# Shaping a nanobody against putative aminotransferase A

The starting design is a nanobody modelled against putative aminotransferase A from Bacillota. All structures and binding effects described here are computed, not measured.

Target: MTSDLSVYETNMNLLYDKLTALGFEVERPGGTFYIFPKALEEDANAFCMKAREFDLLLVPSDSFGVKGYVRLAYCIDTEKVKRSLPALEKLAAAYRK

Starting nanobody: QVQLQESGGGLVQAGSSLRLACAATGSTSIFHIMGWYRQAPGKQRGMVAIITNGGHARYADSVKGRFTISRDNAKNTVYLQMNSLKPEDTATYYCHADDFDDSAILSDDEDYWGQGTQVTVSS

This is the structural model for those sequences.
Amino acid sequence: MTSDLSVYETNMNLLYDKLTALGFEVERPGGTFYIFPKALEEDANAFCMKAREFDLLLVPSDSFGVKGYVRLAYCIDTEKVKRSLPALEKLAAAYRK
Amino acid sequence: QVQLQESGGGLVQAGSSLRLACAATGSTSIFHIMGWYRQAPGKQRGMVAIITNGGHARYADSVKGRFTISRDNAKNTVYLQMNSLKPEDTATYYCHADDFDDSAILSDDEDYWGQGTQVTVSS
Repeated sequence: MTSDLSVYETNMNLLYDKLTALGFEVERPGGTFYIFPKALEEDANAFCMKAREFDLLLVPSDSFGVKGYVRLAYCIDTEKVKRSLPALEKLAAAYRK
Repeated sequence: QVQLQESGGGLVQAGSSLRLACAATGSTSIFHIMGWYRQAPGKQRGMVAIITNGGHARYADSVKGRFTISRDNAKNTVYLQMNSLKPEDTATYYCHADDFDDSAILSDDEDYWGQGTQVTVSS
């Protein structure tokens, strides 16, 4: 059985690489189960509502008091992470132009 | 209604130990992530320790080697064993639980916070 730590690192890398390729401002996570990209509009709540149209449940980040960011959990099945990558592309595309 | 109830805080001298507990009620499922955050006056709430329902834990650098998180899924309870306490550990400690909606692709759905328990470490 693959260690859960190695699975979580794989998931984090998949999300980080996709988010950066799509132009999100995001820091690589250092020691949590969450990654925090900056929302693609000023109102992070509005961004989260838009993400739901693509079946992405994101949470505005309040845990560090930083406005304008959203939280993605990556301690999930890698197949869900892989399915999220095209959905993130569609989400980012809705904000291009 | 999901409620998180913290216990085990108090006033102790530096070098002492405390054990926090947080029991969740009103939920029919095992939370995917449970954890502890802390907030000192005038500061942002920061992660201390988090643990998955499979038992994999992550810690803030400032507490590694001193604090241990554990959980009992049957009791829907998360614990924080705090050893070698320092004055800088003084804060309100909040229990956090996060559930996922498995029907969504990225499924971080609802999270819950306890009311907090005070830990004060005197020199």

Residues are numbered sequentially along each chain, without an antibody numbering scheme. The binder's CDR1 and CDR2 gather around the target's F33. Its CDR3 runs along target residues D55 to V59 and forms salt bridges with the target's R71 and K80. Each mutant is made from, and compared with, the parent sequence, meaning the best design so far. Swaps always refer to the binder.

## CDR2 and the CDR3 aspartates

What does T52F+Y59W do? Computed binding goes down, and the mutant has no reliable placement. In the parent, T52 nestles against target Y8, F33 and C75, while Y59 only grazes target G31. A ring at 52 may be too bulky, though either swap could be responsible.

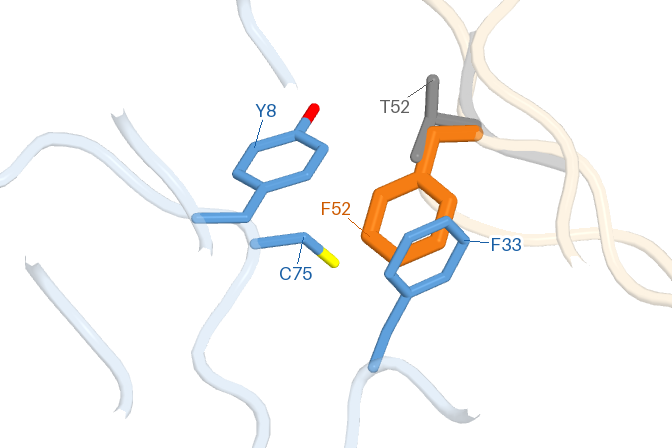
T52F, overlaid on the parent's pose, beside target Y8, F33 and C75, with the old side chain gray, the new one orange and the target blue. Dashes in these pictures mark polar contacts in a single prediction; a bond that most other predictions lack is treated as absent in the text.

How does R58N+Y59L fare? It ranks lower, and its position on the target is uncertain. R58 lies against target G31 and F33 and hydrogen-bonds to the backbone of T32. Asparagine may be too short for this, but Y59 changes too.

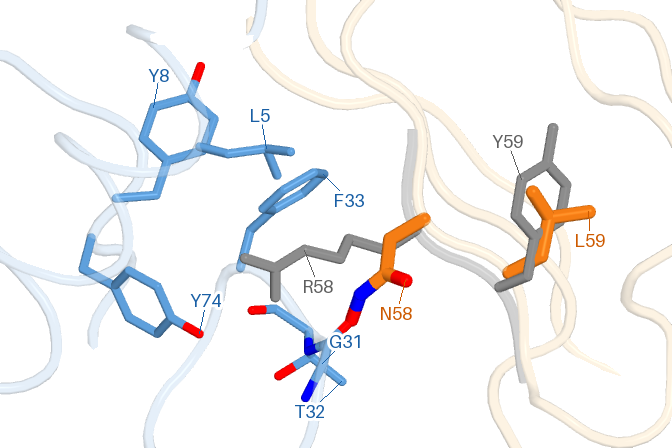
R58N+Y59L near target G31, T32 and F33.

What follows from I51V+D111N? The modelled interaction gets weaker, with no dependable pose. I51 only brushes target F33, whereas D111 forms a salt bridge with target R71. Removing that charge is a plausible cause, though it is not tested alone.

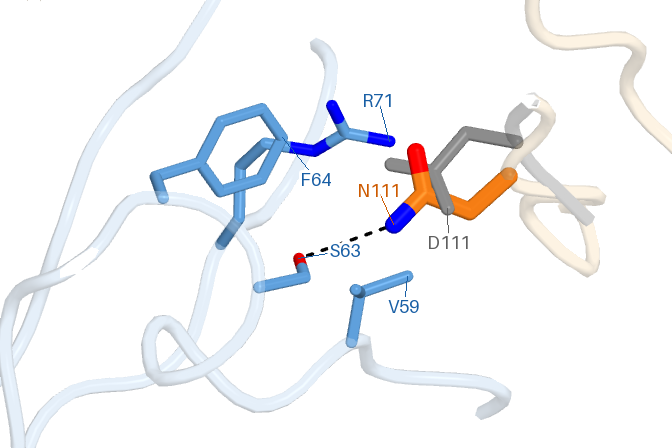
D111N beside target S63, F64 and R71.

Where does I51W+D102W land? It ranks lower and cannot be placed with confidence. D102 meets target K80 through both its backbone and its charge. Tryptophan cannot supply that charge, and adding a large ring at each position may also disturb the loops.

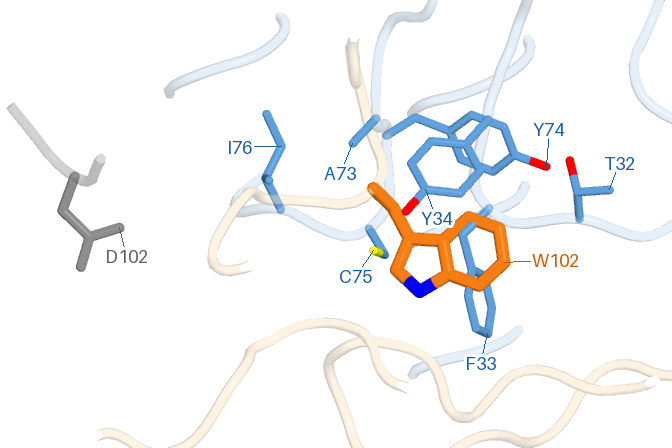
D102W, overlaid on the parent's pose, with target F33, Y34, C75 and I76.

## The nonpolar contacts of CDR3

What happens with L106I? Computed binding stays about level, and the parent is kept. Isoleucine retains the contacts with target L56 and S84 and the backbone hydrogen bond to L57, but no longer reaches L72. That contact appears dispensable here.

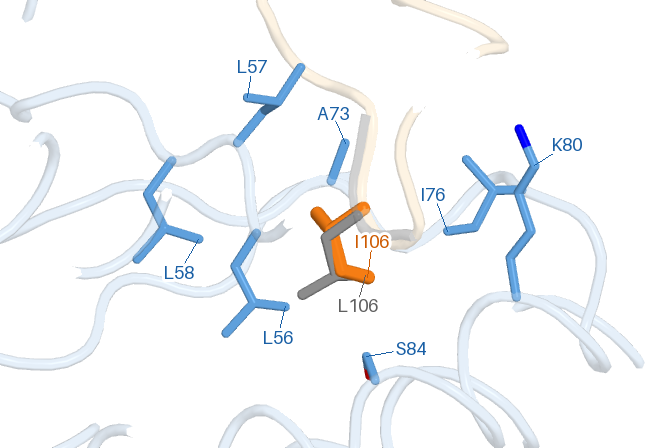
L106I among target L56, L57 and S84.

And L106F+S107L? The modelled interface deteriorates, leaving the pose unresolved. L106 sits among target L56, L72 and S84, while S107 just skims L57 and K80. Both replacements are larger, so either might crowd this stretch.

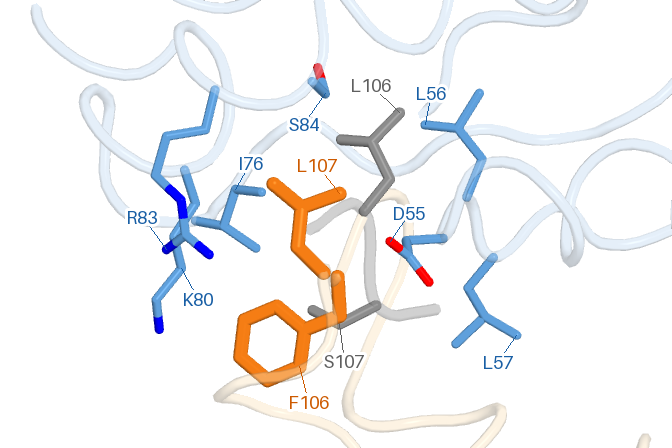
L106F+S107L near target L56, L57, K80 and S84.

What is the effect of F100Q? Computed binding goes down, and no trustworthy pose emerges. F100 rests on target A73, C75 and I76. This single swap suggests that the nonpolar patch suits an aromatic ring better than a polar amide.

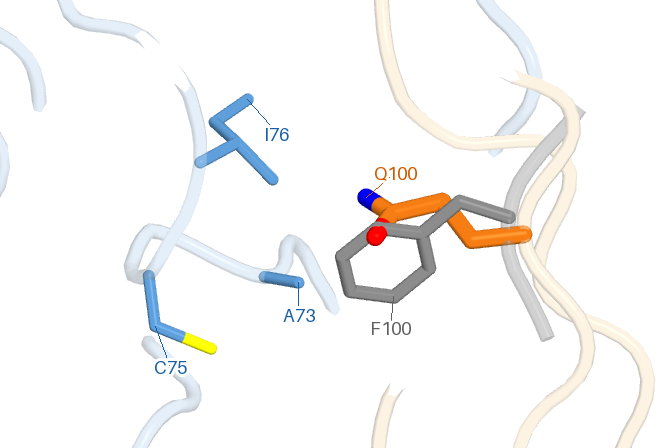
F100Q facing target A73, C75 and I76.

## Around the target's F33 and beyond

How does T52M compare? It ranks lower, with its placement in doubt. Methionine is longer than threonine and lacks its hydroxyl. Together with the phenylalanine mutant, this hints that room is limited between target Y8, F33 and C75.

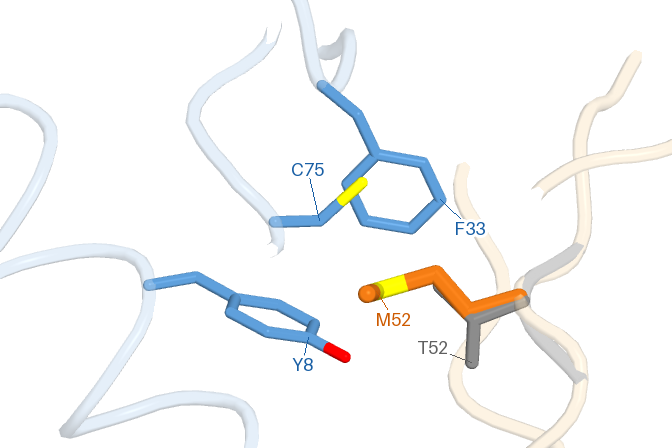
T52M, overlaid on the parent's pose, beside target Y8, F33 and C75.

What comes of I33Q+R58Y+A104T? The modelled interaction weakens, and the binder finds no convincing position. In the parent, I33 touches target F33, Y34 and C75, R58 bonds to the backbone of target T32, and A104 rests on target L57. Added polarity, lost charge or extra bulk could each contribute.

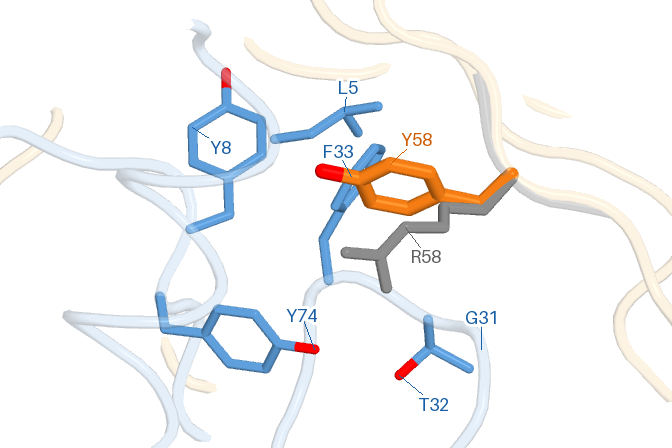
R58Y, overlaid on the parent's pose, near target G31, T32 and F33.

What about R58K+D101R+D102S? Computed binding falls, without a reliable pose. Lysine keeps the charge at 58 but offers fewer hydrogen-bond donors. D101, which touches target L57, reverses its charge, and D102 gives up the one that pairs with target K80. These effects cannot be separated.

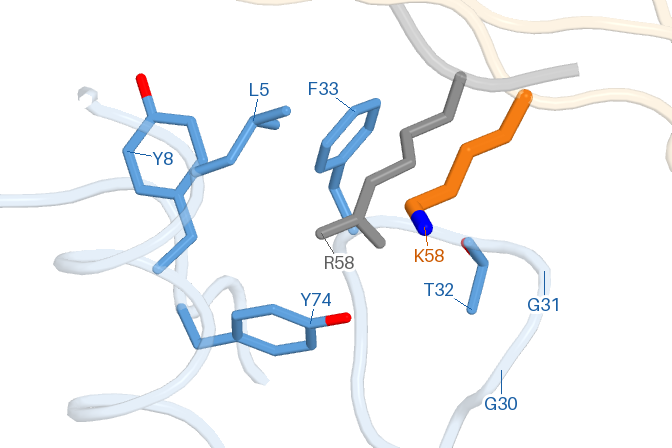
R58K beside target G30, G31, T32 and F33.

## CDR3 along the target's D55 to K80

What does I105L do? The modelled interaction gets stronger, and this mutant becomes the parent sequence. Leucine keeps the backbone hydrogen bond to target D55 and the packing against D55, R83 and S84, but loses L56. Elsewhere, binder H56 gains a hydrogen bond to target Y8, and D102 loses its salt bridge to target K80. The contacts do not clearly explain the gain.

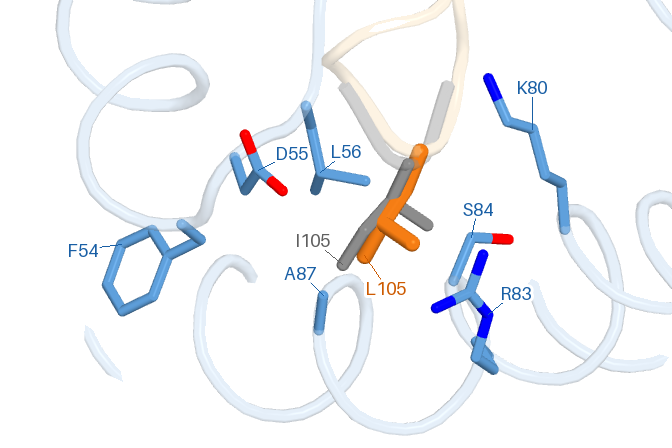
I105L among target D55, L56, R83 and S84.

Does D102E change anything? It ranks about the same and is not carried forward. The longer glutamate restores the salt bridge to target K80 and keeps the backbone hydrogen bond, so that charge pair seems to add little.

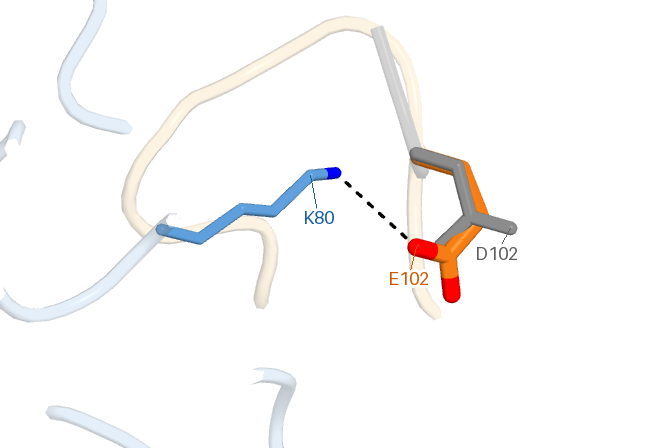
D102E beside target K80.

How does I33L+L105Q fare? The modelled interface deteriorates. L33 preserves the contacts with target F33, Y34 and C75, but Q105 has no lasting hold on the target. Binder D101 and A104 also leave target L57, and H56 loses its bond to target Y8. This points toward the glutamine, although the swaps come together.

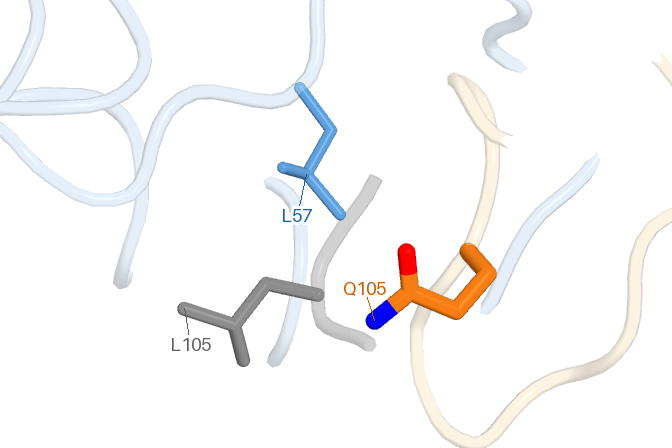
L105Q near target L57, with the parent overlaid on the mutant's pose.

What happens with D102Q+L106T? Computed binding drops sharply, and the pose becomes uncertain. In this parent, D102 bonds to target K80 only through its backbone, while L106 lies against target L56, L58, L72 and S84. A smaller, more polar threonine may fill that site poorly, though D102Q could contribute.

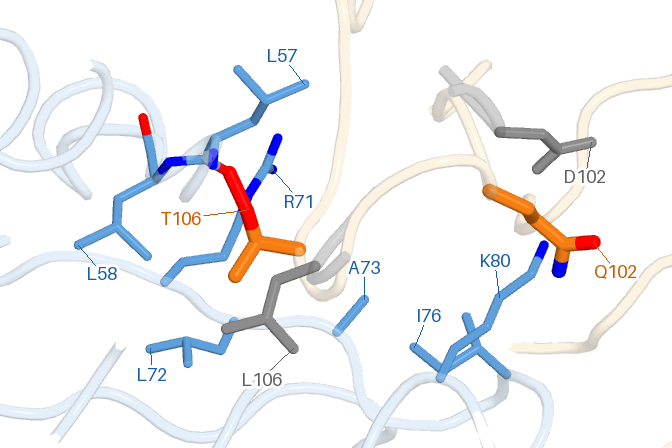
D102Q+L106T near target L57, L58, L72 and K80.

Where does A104G+S107G+D108G land? It ranks far higher and becomes the parent sequence. Positions 104 and 107 lose their hydrogen bonds to target K80 and now only brush the target. Position 108 gives up its packing on target V59 and A73 and its salt bridge with R71, but takes over L106's backbone hydrogen bond to target L57.

Meanwhile, binder L105 reaches target L56, the D109 backbone bonds to target R71, and framework W113 bonds to the backbone of target S63. The glycines may let the loop settle more closely, but none can be credited individually.

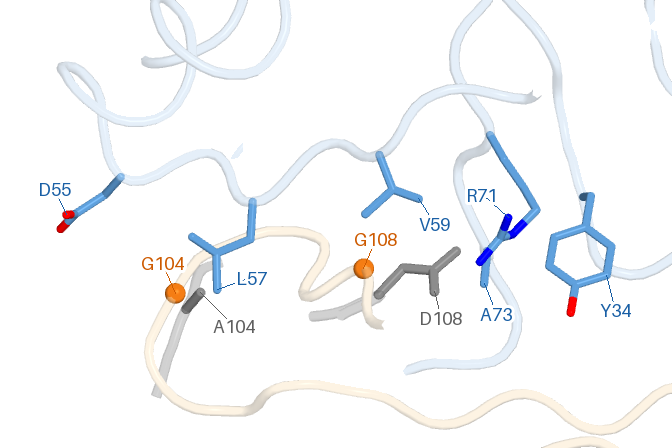
A104G and D108G near target D55, L57, V59 and R71.

What follows from F100I+L105I? The modelled interaction becomes much weaker. I100 keeps target A73 and I76 but misses C75. I105 still touches target D55 and R83, yet loses L56, S84 and the backbone bonds to D55 and L57.

Binder T52 also leaves target C75, H56 loses its bond to target Y8, and D98 loses its salt bridge to target R71. New contacts, M47 with target G31 and a D109 salt bridge with target R71, evidently do not compensate. Isoleucine's branching near the backbone may fit poorly at either position.

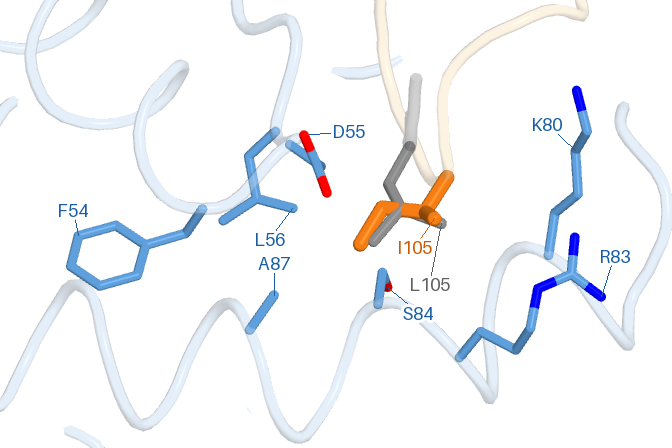
L105I among target D55, L56, R83 and S84.

## CDR2 and the target's L5 to Y34

What is the effect of I50E+H56A? Computed binding goes up, and both swaps are kept. E50 retains isoleucine's packing on target T32 and F33, reaches Y34, and hydrogen-bonds to T32 and the F33 backbone. A56 trades hydrogen bonds with target D4 and Y8 for packing against L5 and Y8.

Binder R58 gains bonds to target Y74 and the G30 backbone, and M47 meets target G31, while I33 leaves target F33. Pairing with this loop's polar groups probably helps, although neither swap is tested alone.

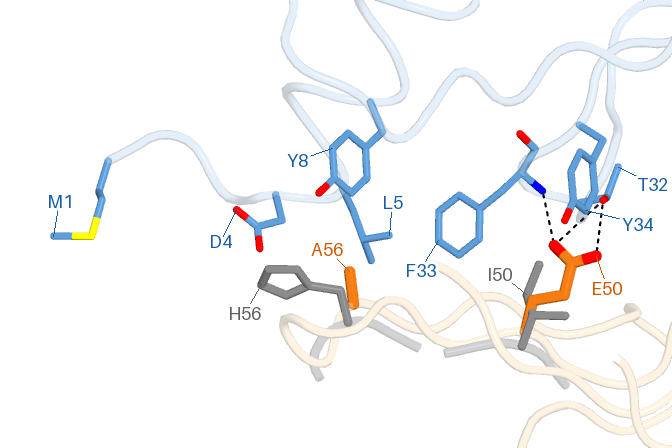
I50E+H56A near target L5, Y8, T32, F33 and Y34.

## What this target wants

The best design carries I50E+H56A+A104G+I105L+S107G+D108G. It ranks far higher than the start, and its predicted interface is confident.

Best design: QVQLQESGGGLVQAGSSLRLACAATGSTSIFHIMGWYRQAPGKQRGMVAEITNGGAARYADSVKGRFTISRDNAKNTVYLQMNSLKPEDTATYYCHADDFDDSGLLGGDEDYWGQGTQVTVSS

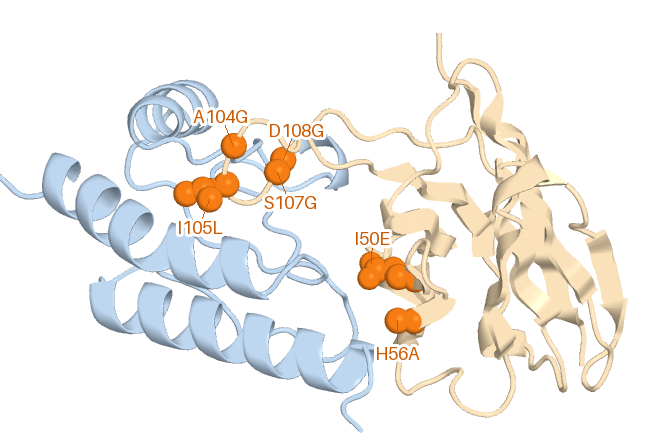
The final complex, with the target pale blue, the binder pale orange and the changed side chains as orange spheres.

The predictions favor a CDR3 that combines nonpolar anchors with backbone pairing. Binder F100 supplies a ring for target A73, C75 and I76. Leucine at 105 and leucine, or possibly isoleucine, at 106 suit the surface around target L56 and S84. Glycines at 104, 107 and 108 are favored as a set, with 105 and 108 bonding to the target backbone at D55 and L57. Acidic D98 and D111 pair with target R71, while framework Y37 and W113 rest on target F64.

In CDR2, the predictions favor compact T52, small A56 alongside E50, and hydrogen bonds from E50 and R58 to the target's G30 to F33 loop. They argue against a long side chain at 52 or glutamine at 100 and, less directly, against replacing R58 or putting polar residues at 105 and 106. Salt bridges are not automatically valuable: restoring the one to target K80 leaves computed binding about unchanged.